# Substitutions in a minibinder against a helix-hairpin-helix protein

The target is a helix-hairpin-helix DNA-binding motif class 1 domain-containing protein from Pseudomonadota.

Target sequence, possibly a single domain of the protein: MASTRERASTREKTSTTNKAPTKKTLKAVKVNQATWQELAQSLPGIGEKRARAIVDYRKKNGKFKKADDLLNIPGIGEKILREMKPYLKI

Starting sequence of the 63-residue minibinder: SFYDRLLRLFNNFKRLVRQGASKRTLRDAYDEFSDVFYNGDDYSAAADDLLLEFHREYKKYVR

Folding the sequences together gives this model.
Amino acid sequence: MASTRERASTREKTSTTNKAPTKKTLKAVKVNQATWQELAQSLPGIGEKRARAIVDYRKKNGKFKKADDLLNIPGIGEKILREMKPYLKI
Amino acid sequence: SFYDRLLRLFNNFKRLVRQGASKRTLRDAYDEFSDVFYNGDDYSAAADDLLLEFHREYKKYVR
């Protein structure tokens, strides 16, 4: 088994025309438009499962109108909302 | 097991409520459960139901 995130090394040989994939973008992410991948990349403390939960909630319940609306998502508490708020754009 | 771990965290929350724990303590308990749930690889209807029940109970005491 390769010790380097075994799946990622194969993909990294592709063209690098994309900007580096980093979670440290200083741009706010548009919560109503973003894919779960974009949410996971842009929001601190948000992994794949939480990002998918955000998208699934949005699909079922409609667009978020303010950041506090995310508290309605089971498993999104005040601590993680406070941490992601600076990176959210409604 | 994954479910047993989640259940212990929820039961701990219910005990903290009964003991009159602060809102900050209740919030921390919910945050811990939520992290365990979302970091787990397993997914089951029972775990989903537990999250939904905890979420409803949590909102009664922290809102």

All structures and binding effects described here are computed rather than measured.

## Lys59→Gln

The first mutant, Lys59→Gln in the binder's third helix, scores level with the starting design, which remains the parent sequence. Lysine only grazes target Asn72, and glutamine is similarly peripheral beside target Leu71 and Asn72. Binder Tyr30 and Tyr38 lose their packing against target Gly75 and Ala53, respectively, at no evident cost.

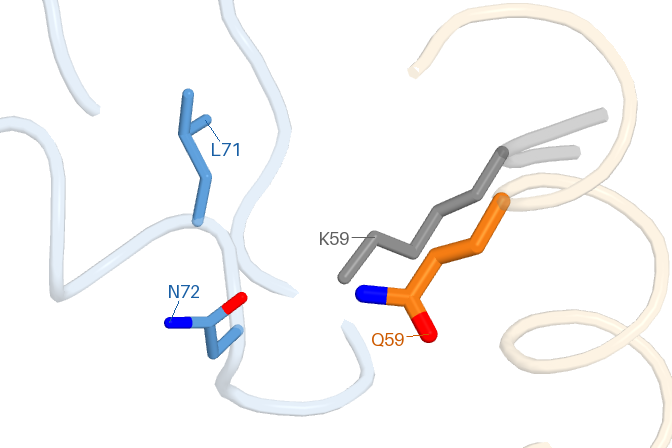
Lys59→Gln near target Leu71 and Asn72, with the old side chain in gray, the new one in orange and target residues in blue. Throughout, dashed lines are the polar contacts of just the one model drawn; the discussion ignores those that don't recur across predictions.

## Phe37→Leu

Phe37→Leu, in the binder's second helix, gives a poorer predicted binder and is set aside. Phenylalanine hydrogen-bonds through its backbone to target Lys49, whereas leucine keeps no persistent contact. Binder Asp31 gains hydrogen bonds to the backbone of target Glu78 and Lys79, but binder Asp35 loses its salt bridge to target Arg50, and binder Tyr30 and Tyr38 lose some packing. The ring may help seat the whole helix.

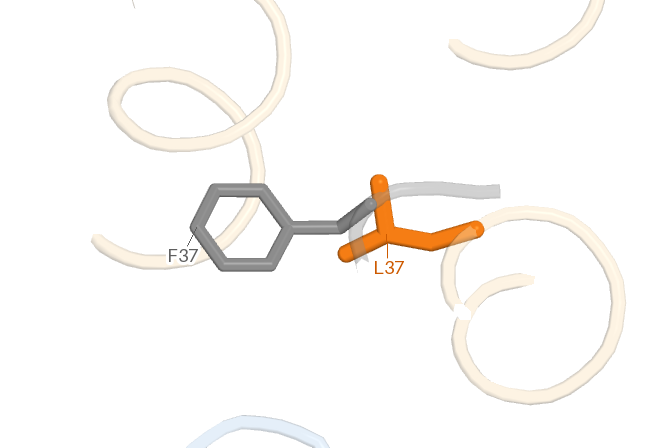
Phe37→Leu, with no target residue near enough to be drawn.

## Leu51→His

With Leu51→His in the binder's third helix, the modelled interface deteriorates sharply, so the parent sequence stands. Leucine rests against Pro74 in a target loop, pairing two nonpolar surfaces. The mutant cannot be placed reliably on the target, perhaps because the polar imidazole is a poor partner for the proline ring.

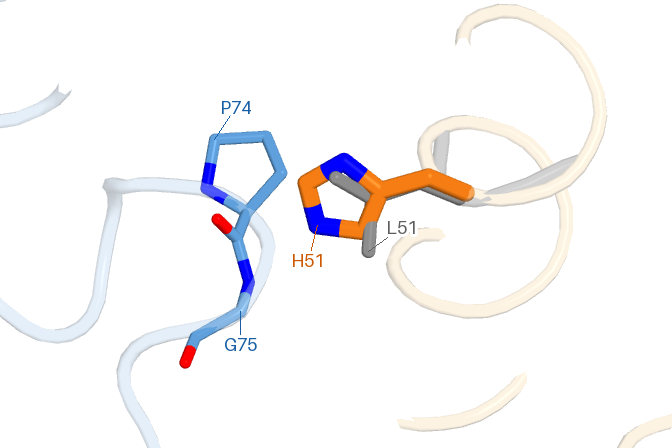
Leu51→His laid onto the parent's pose, beside target Pro74 and Gly75.

## Tyr30→Gln

The second-helix mutant Tyr30→Gln scores far below the parent sequence and is dropped. Tyrosine lies across target Gly75 and Gly77 and hydrogen-bonds to the Gly75 backbone, while glutamine yields no dependable binding mode. Glycines leave the main chain exposed, and a flat aromatic ring probably covers it in a way that a flexible amide cannot.

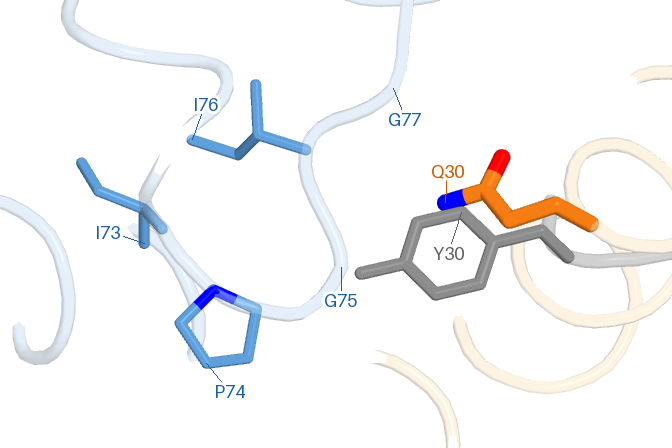
Tyr30→Gln beside the target loop from Ile73 to Gly77.

## Leu52→Ile

Leu52→Ile, in the binder's third helix, leaves predicted binding essentially unchanged and is not adopted. Leucine touches target Pro74, but its β-branched isomer makes no lasting contact with the target. This particular contact therefore seems to contribute little.

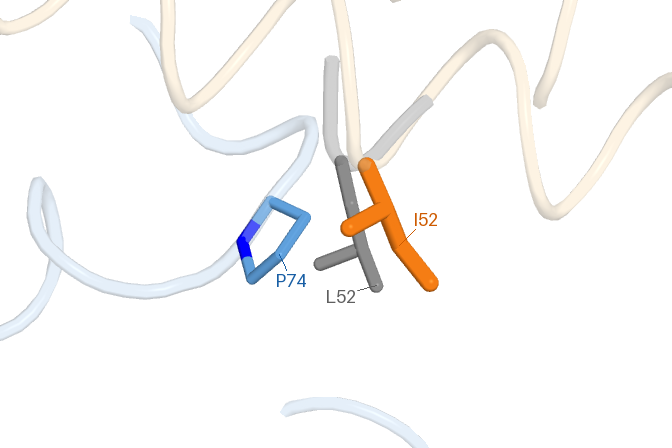
Leu52→Ile shown with target Pro74.

## Phe37→Lys

The Phe37→Lys mutant is expected to be a weaker binder, and phenylalanine stays. The parent's backbone hydrogen bond to target Lys49 gives way to an uncertain placement of the binder. A positive charge near that lysine may be unfavorable, although the earlier result with leucine suggests that losing the ring is costly in itself.

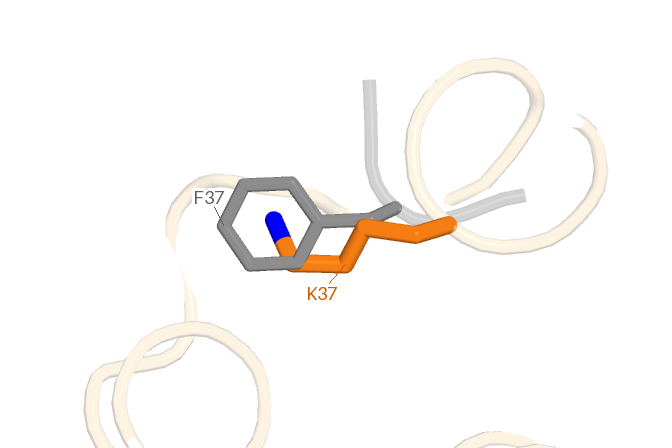
Phe37→Lys, with no target residue within drawing range.

## Asp35→Glu

Asp35→Glu, in the binder's second helix, performs on a par with the parent sequence in silico, so aspartate is retained. Both carboxylates form a salt bridge with target Arg50. The long, flexible arginine can presumably accommodate the extra methylene group of its partner.

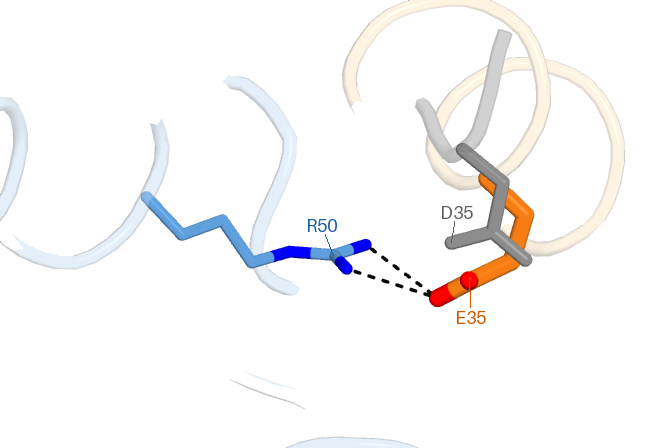
Asp35→Glu alongside target Arg50.

## Gly40→Ser

The modelled interface improves with Gly40→Ser, in the loop after the binder's second helix, and this mutant becomes the parent sequence. Glycine makes a backbone hydrogen bond to target Lys49. Serine only brushes that lysine, and the backbone of binder Asp42 now bonds to it instead. Being less flexible than glycine, serine may favor a loop shape that receives the lysine better.

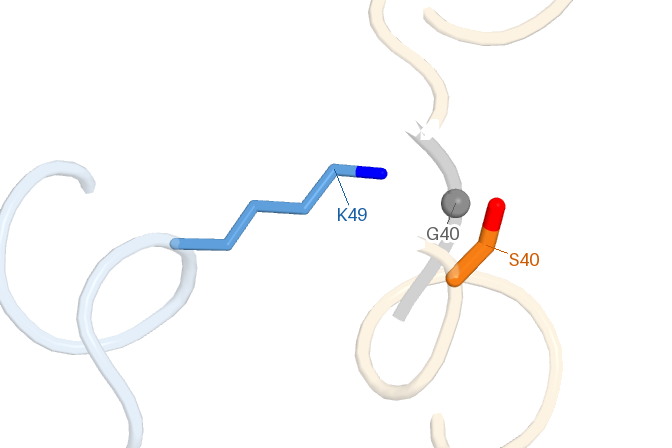
Gly40→Ser next to target Lys49.

## Tyr38→Trp

Tyr38→Trp, in the binder's second helix, underperforms severely in silico and is discarded. Tyrosine fits against target Lys49, Arg50, Ala53 and Gly75 and hydrogen-bonds to the backbone of target Pro74, linking a helix and a loop of the target. No reliable complex emerges with tryptophan, which lacks the hydroxyl and is probably too bulky for this niche.

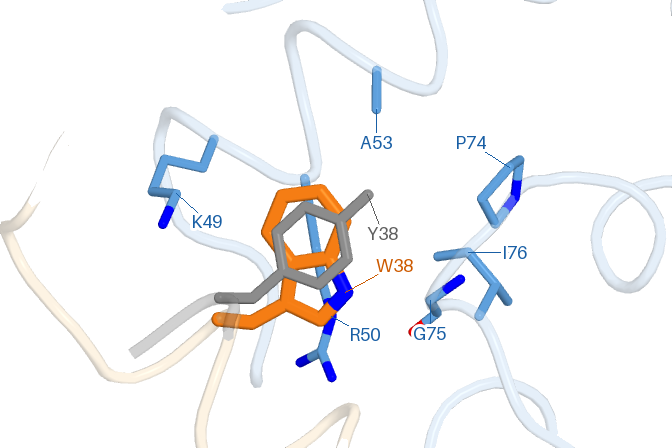
Tyr38→Trp among target Lys49, Arg50, Ala53, Pro74, Gly75 and Ile76.

## Phe37→Asp

A far poorer predicted binder results from Phe37→Asp, which is not kept. In the Ser40 parent, phenylalanine leans on target Lys49 as well as bonding to it through the backbone; with aspartate, the binder's position is unresolved. An acid might seem a natural partner for lysine, but this site appears to need a broad nonpolar face more than an opposite charge.

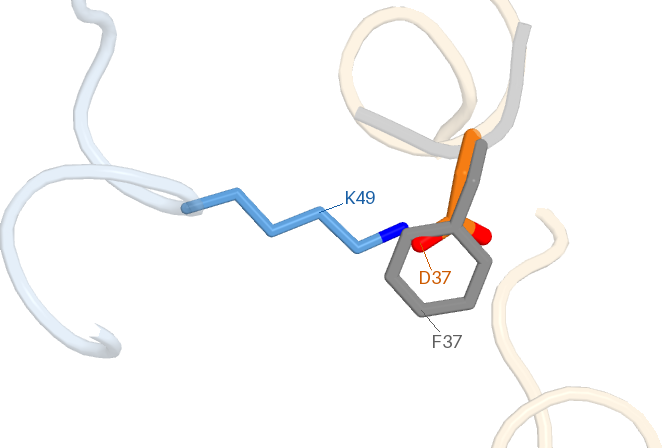
Phe37→Asp superimposed on the parent's pose, with target Lys49.

## Asp35→Tyr

The Asp35→Tyr mutant scores below the parent sequence and goes no further. The salt bridge to target Arg50 disappears, and tyrosine finds no stable contact in its place. Aromatic rings can stack against arginine, but no such compensation appears in this model.

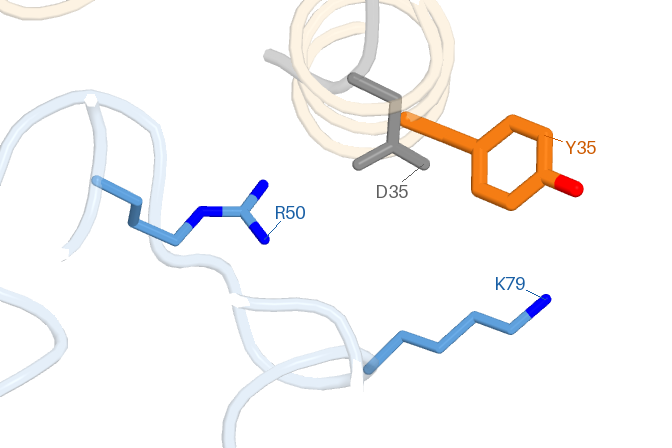
Asp35→Tyr with target Arg50 and Lys79.

## His55→Asn

His55→Asn, in the binder's third helix, makes no appreciable difference to predicted binding, and histidine remains. Histidine contacts target Asn72 and Pro74 and hydrogen-bonds to the Asn72 backbone, whereas asparagine keeps only the proline contact. The hydrogen bond thus looks dispensable, possibly because water can satisfy the same groups.

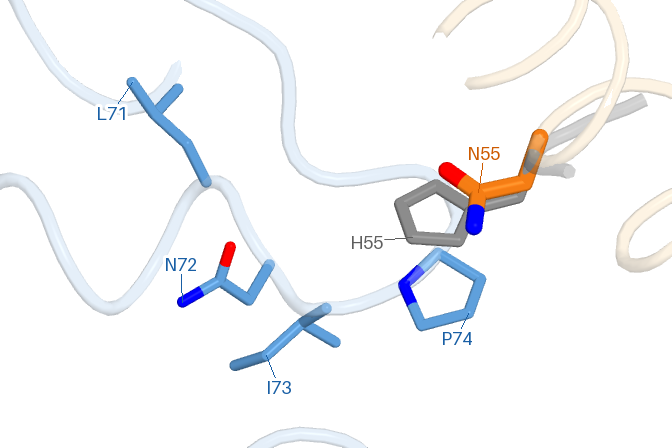
His55→Asn beside target Leu71, Asn72, Ile73 and Pro74.

## Ser34→Glu

With Ser34→Glu in its second helix, the design is expected to be a much weaker binder, and the substitution is rejected. Serine sits directly against target Gly75, while the mutant has no well-defined docking arrangement. There is probably too little room for glutamate, whose charge would also be costly to bury against the target backbone.

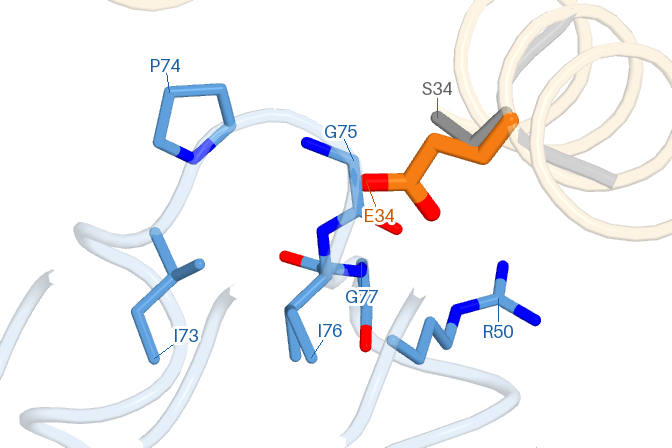
Ser34→Glu overlaid on the parent's pose, with target Arg50 and the loop from Ile73 to Gly77.

## Leu51→Asp

Leu51→Asp scores far below the parent sequence, which keeps its leucine. The nonpolar side chain that covers target Pro74 becomes a short, charged one, and the complex can no longer be modelled with confidence. Together with the histidine mutant, this points to a need for hydrophobic packing at binder position 51.

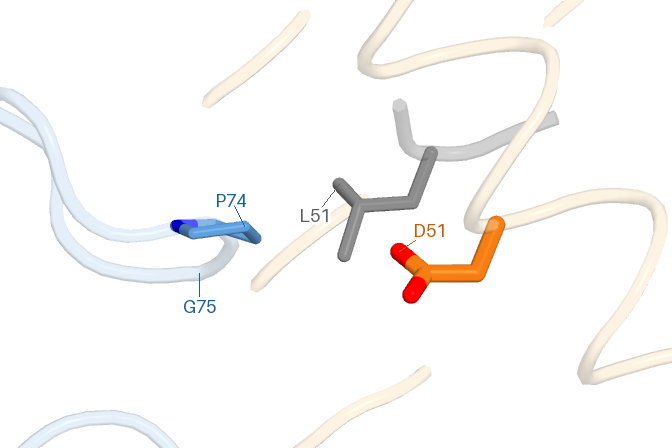
Leu51→Asp near target Pro74 and Gly75.

## Phe37→Met

The modelled interface deteriorates greatly with Phe37→Met, so the parent sequence is unchanged. Methionine only skims target Lys49 and Arg50, without phenylalanine's packing or backbone hydrogen bond. Binder Asp35 switches its salt bridge from target Arg50 to Lys79, and binder Tyr30 shifts its packing from target Gly75 to Gly77. Binder Tyr38 leaves target Ala53, while binder Asp31 gains a hydrogen bond to the backbone of target Glu78.

The pattern resembles that of Phe37→Leu and suggests a helix slipping out of place. Hydrophobicity alone seems insufficient here.

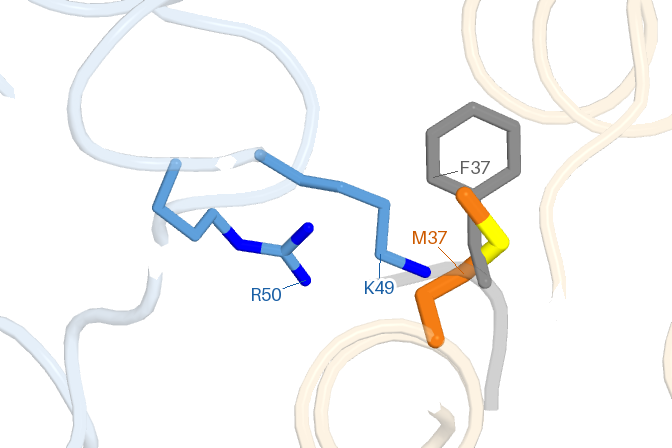
Phe37→Met with target Lys49 and Arg50.

## Asp35→Ile

Asp35→Ile produces a much poorer predicted binder and is not carried forward. Isoleucine cannot replace aspartate's salt bridge to target Arg50, and the mutant's placement is uncertain. Of the replacements tried, only glutamate is tolerated, which implies that negative charge matters. The contacts do not reveal why isoleucine fares worse than tyrosine.

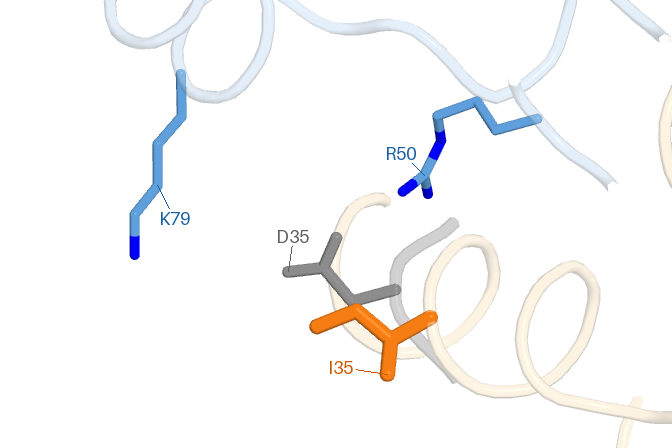
Asp35→Ile shown with target Arg50 and Lys79.

## Glu57→Gln

The third-helix mutant Glu57→Gln outperforms the parent sequence in silico and replaces it, adding Gln57 to Ser40. Neither glutamate nor glutamine makes a sustained contact with the target, so the contacts do not explain the gain. An indirect effect of removing a negative charge is possible.

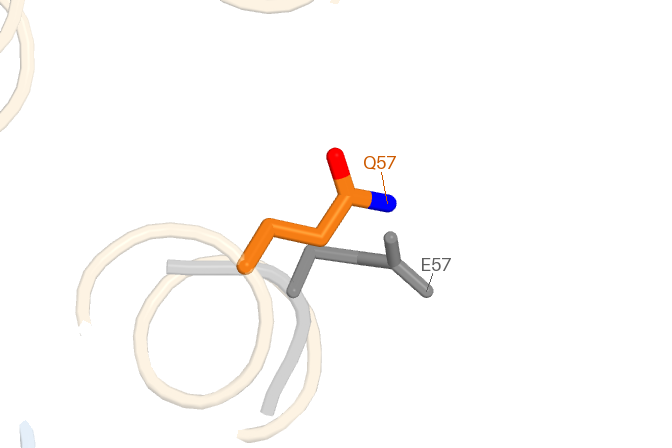
Glu57→Gln, with no target residue close enough to show.

## Ser34→Gly

Ser34→Gly is expected to give a much stronger binder, and it joins Ser40 and Gln57 in the parent sequence. Serine presses against target Gly75, whereas glycine makes only glancing contact with target Gly75 and Arg50. Although glycine usually destabilizes a helix, removing the side chain may let the second helix settle more comfortably against the target loop. Limited space would also account for the result with glutamate.

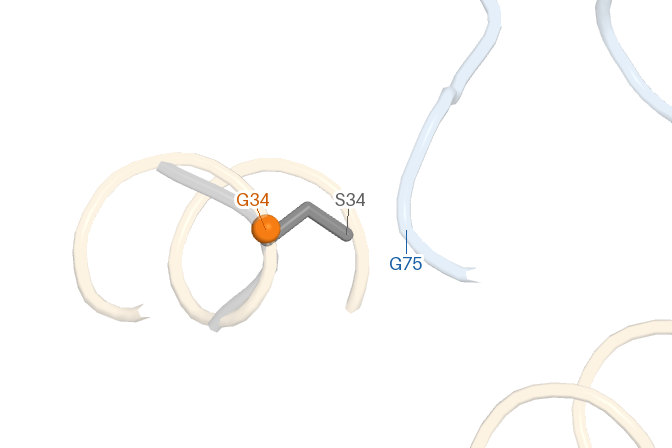
Ser34→Gly beside target Gly75, with the previous binder laid onto the new pose.

## Ser34→Gly/Gly40→Ser/Glu57→Gln

The best design overall combines Ser34→Gly/Gly40→Ser/Glu57→Gln. It scores far above the starting design, and its interface is predicted with confidence.

Final sequence: SFYDRLLRLFNNFKRLVRQGASKRTLRDAYDEFGDVFYNSDDYSAAADDLLLEFHRQYKKYVR

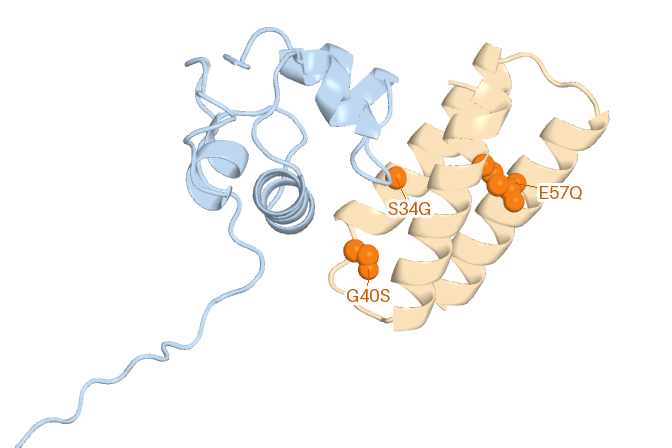
The final complex, with the target in pale blue, the binder in pale orange and side chains that differ from the start as orange spheres.

## What the predictions favor

The predictions favor a binder that covers the target loop from Pro74 to Gly77 while engaging target Lys49 and Arg50. On the binder, Tyr30 and Tyr38 each supply an aromatic face and a hydrogen bond to the target backbone. Position 37 prefers phenylalanine to every alternative tried, position 35 needs an acid for target Arg50, and position 51 suits a hydrophobic residue such as leucine against target Pro74.

Binder position 34 does best with glycine, apparently because space is tight. Serine is favored at 40 and, for unclear reasons, glutamine at 57, while positions 52, 55 and 59 each tolerate the modest substitution tried. The final model also pairs binder Arg27 with target Glu78, binder Asp31 with target Lys79, and binder Asp42 and Tyr43 with target Lys49, although no mutant alters these positions.

The computed results argue against placing a long, charged side chain at binder position 34, a polar one at 51 or an uncharged one at 35, and against enlarging Tyr38 or removing the rings at 30 and 37.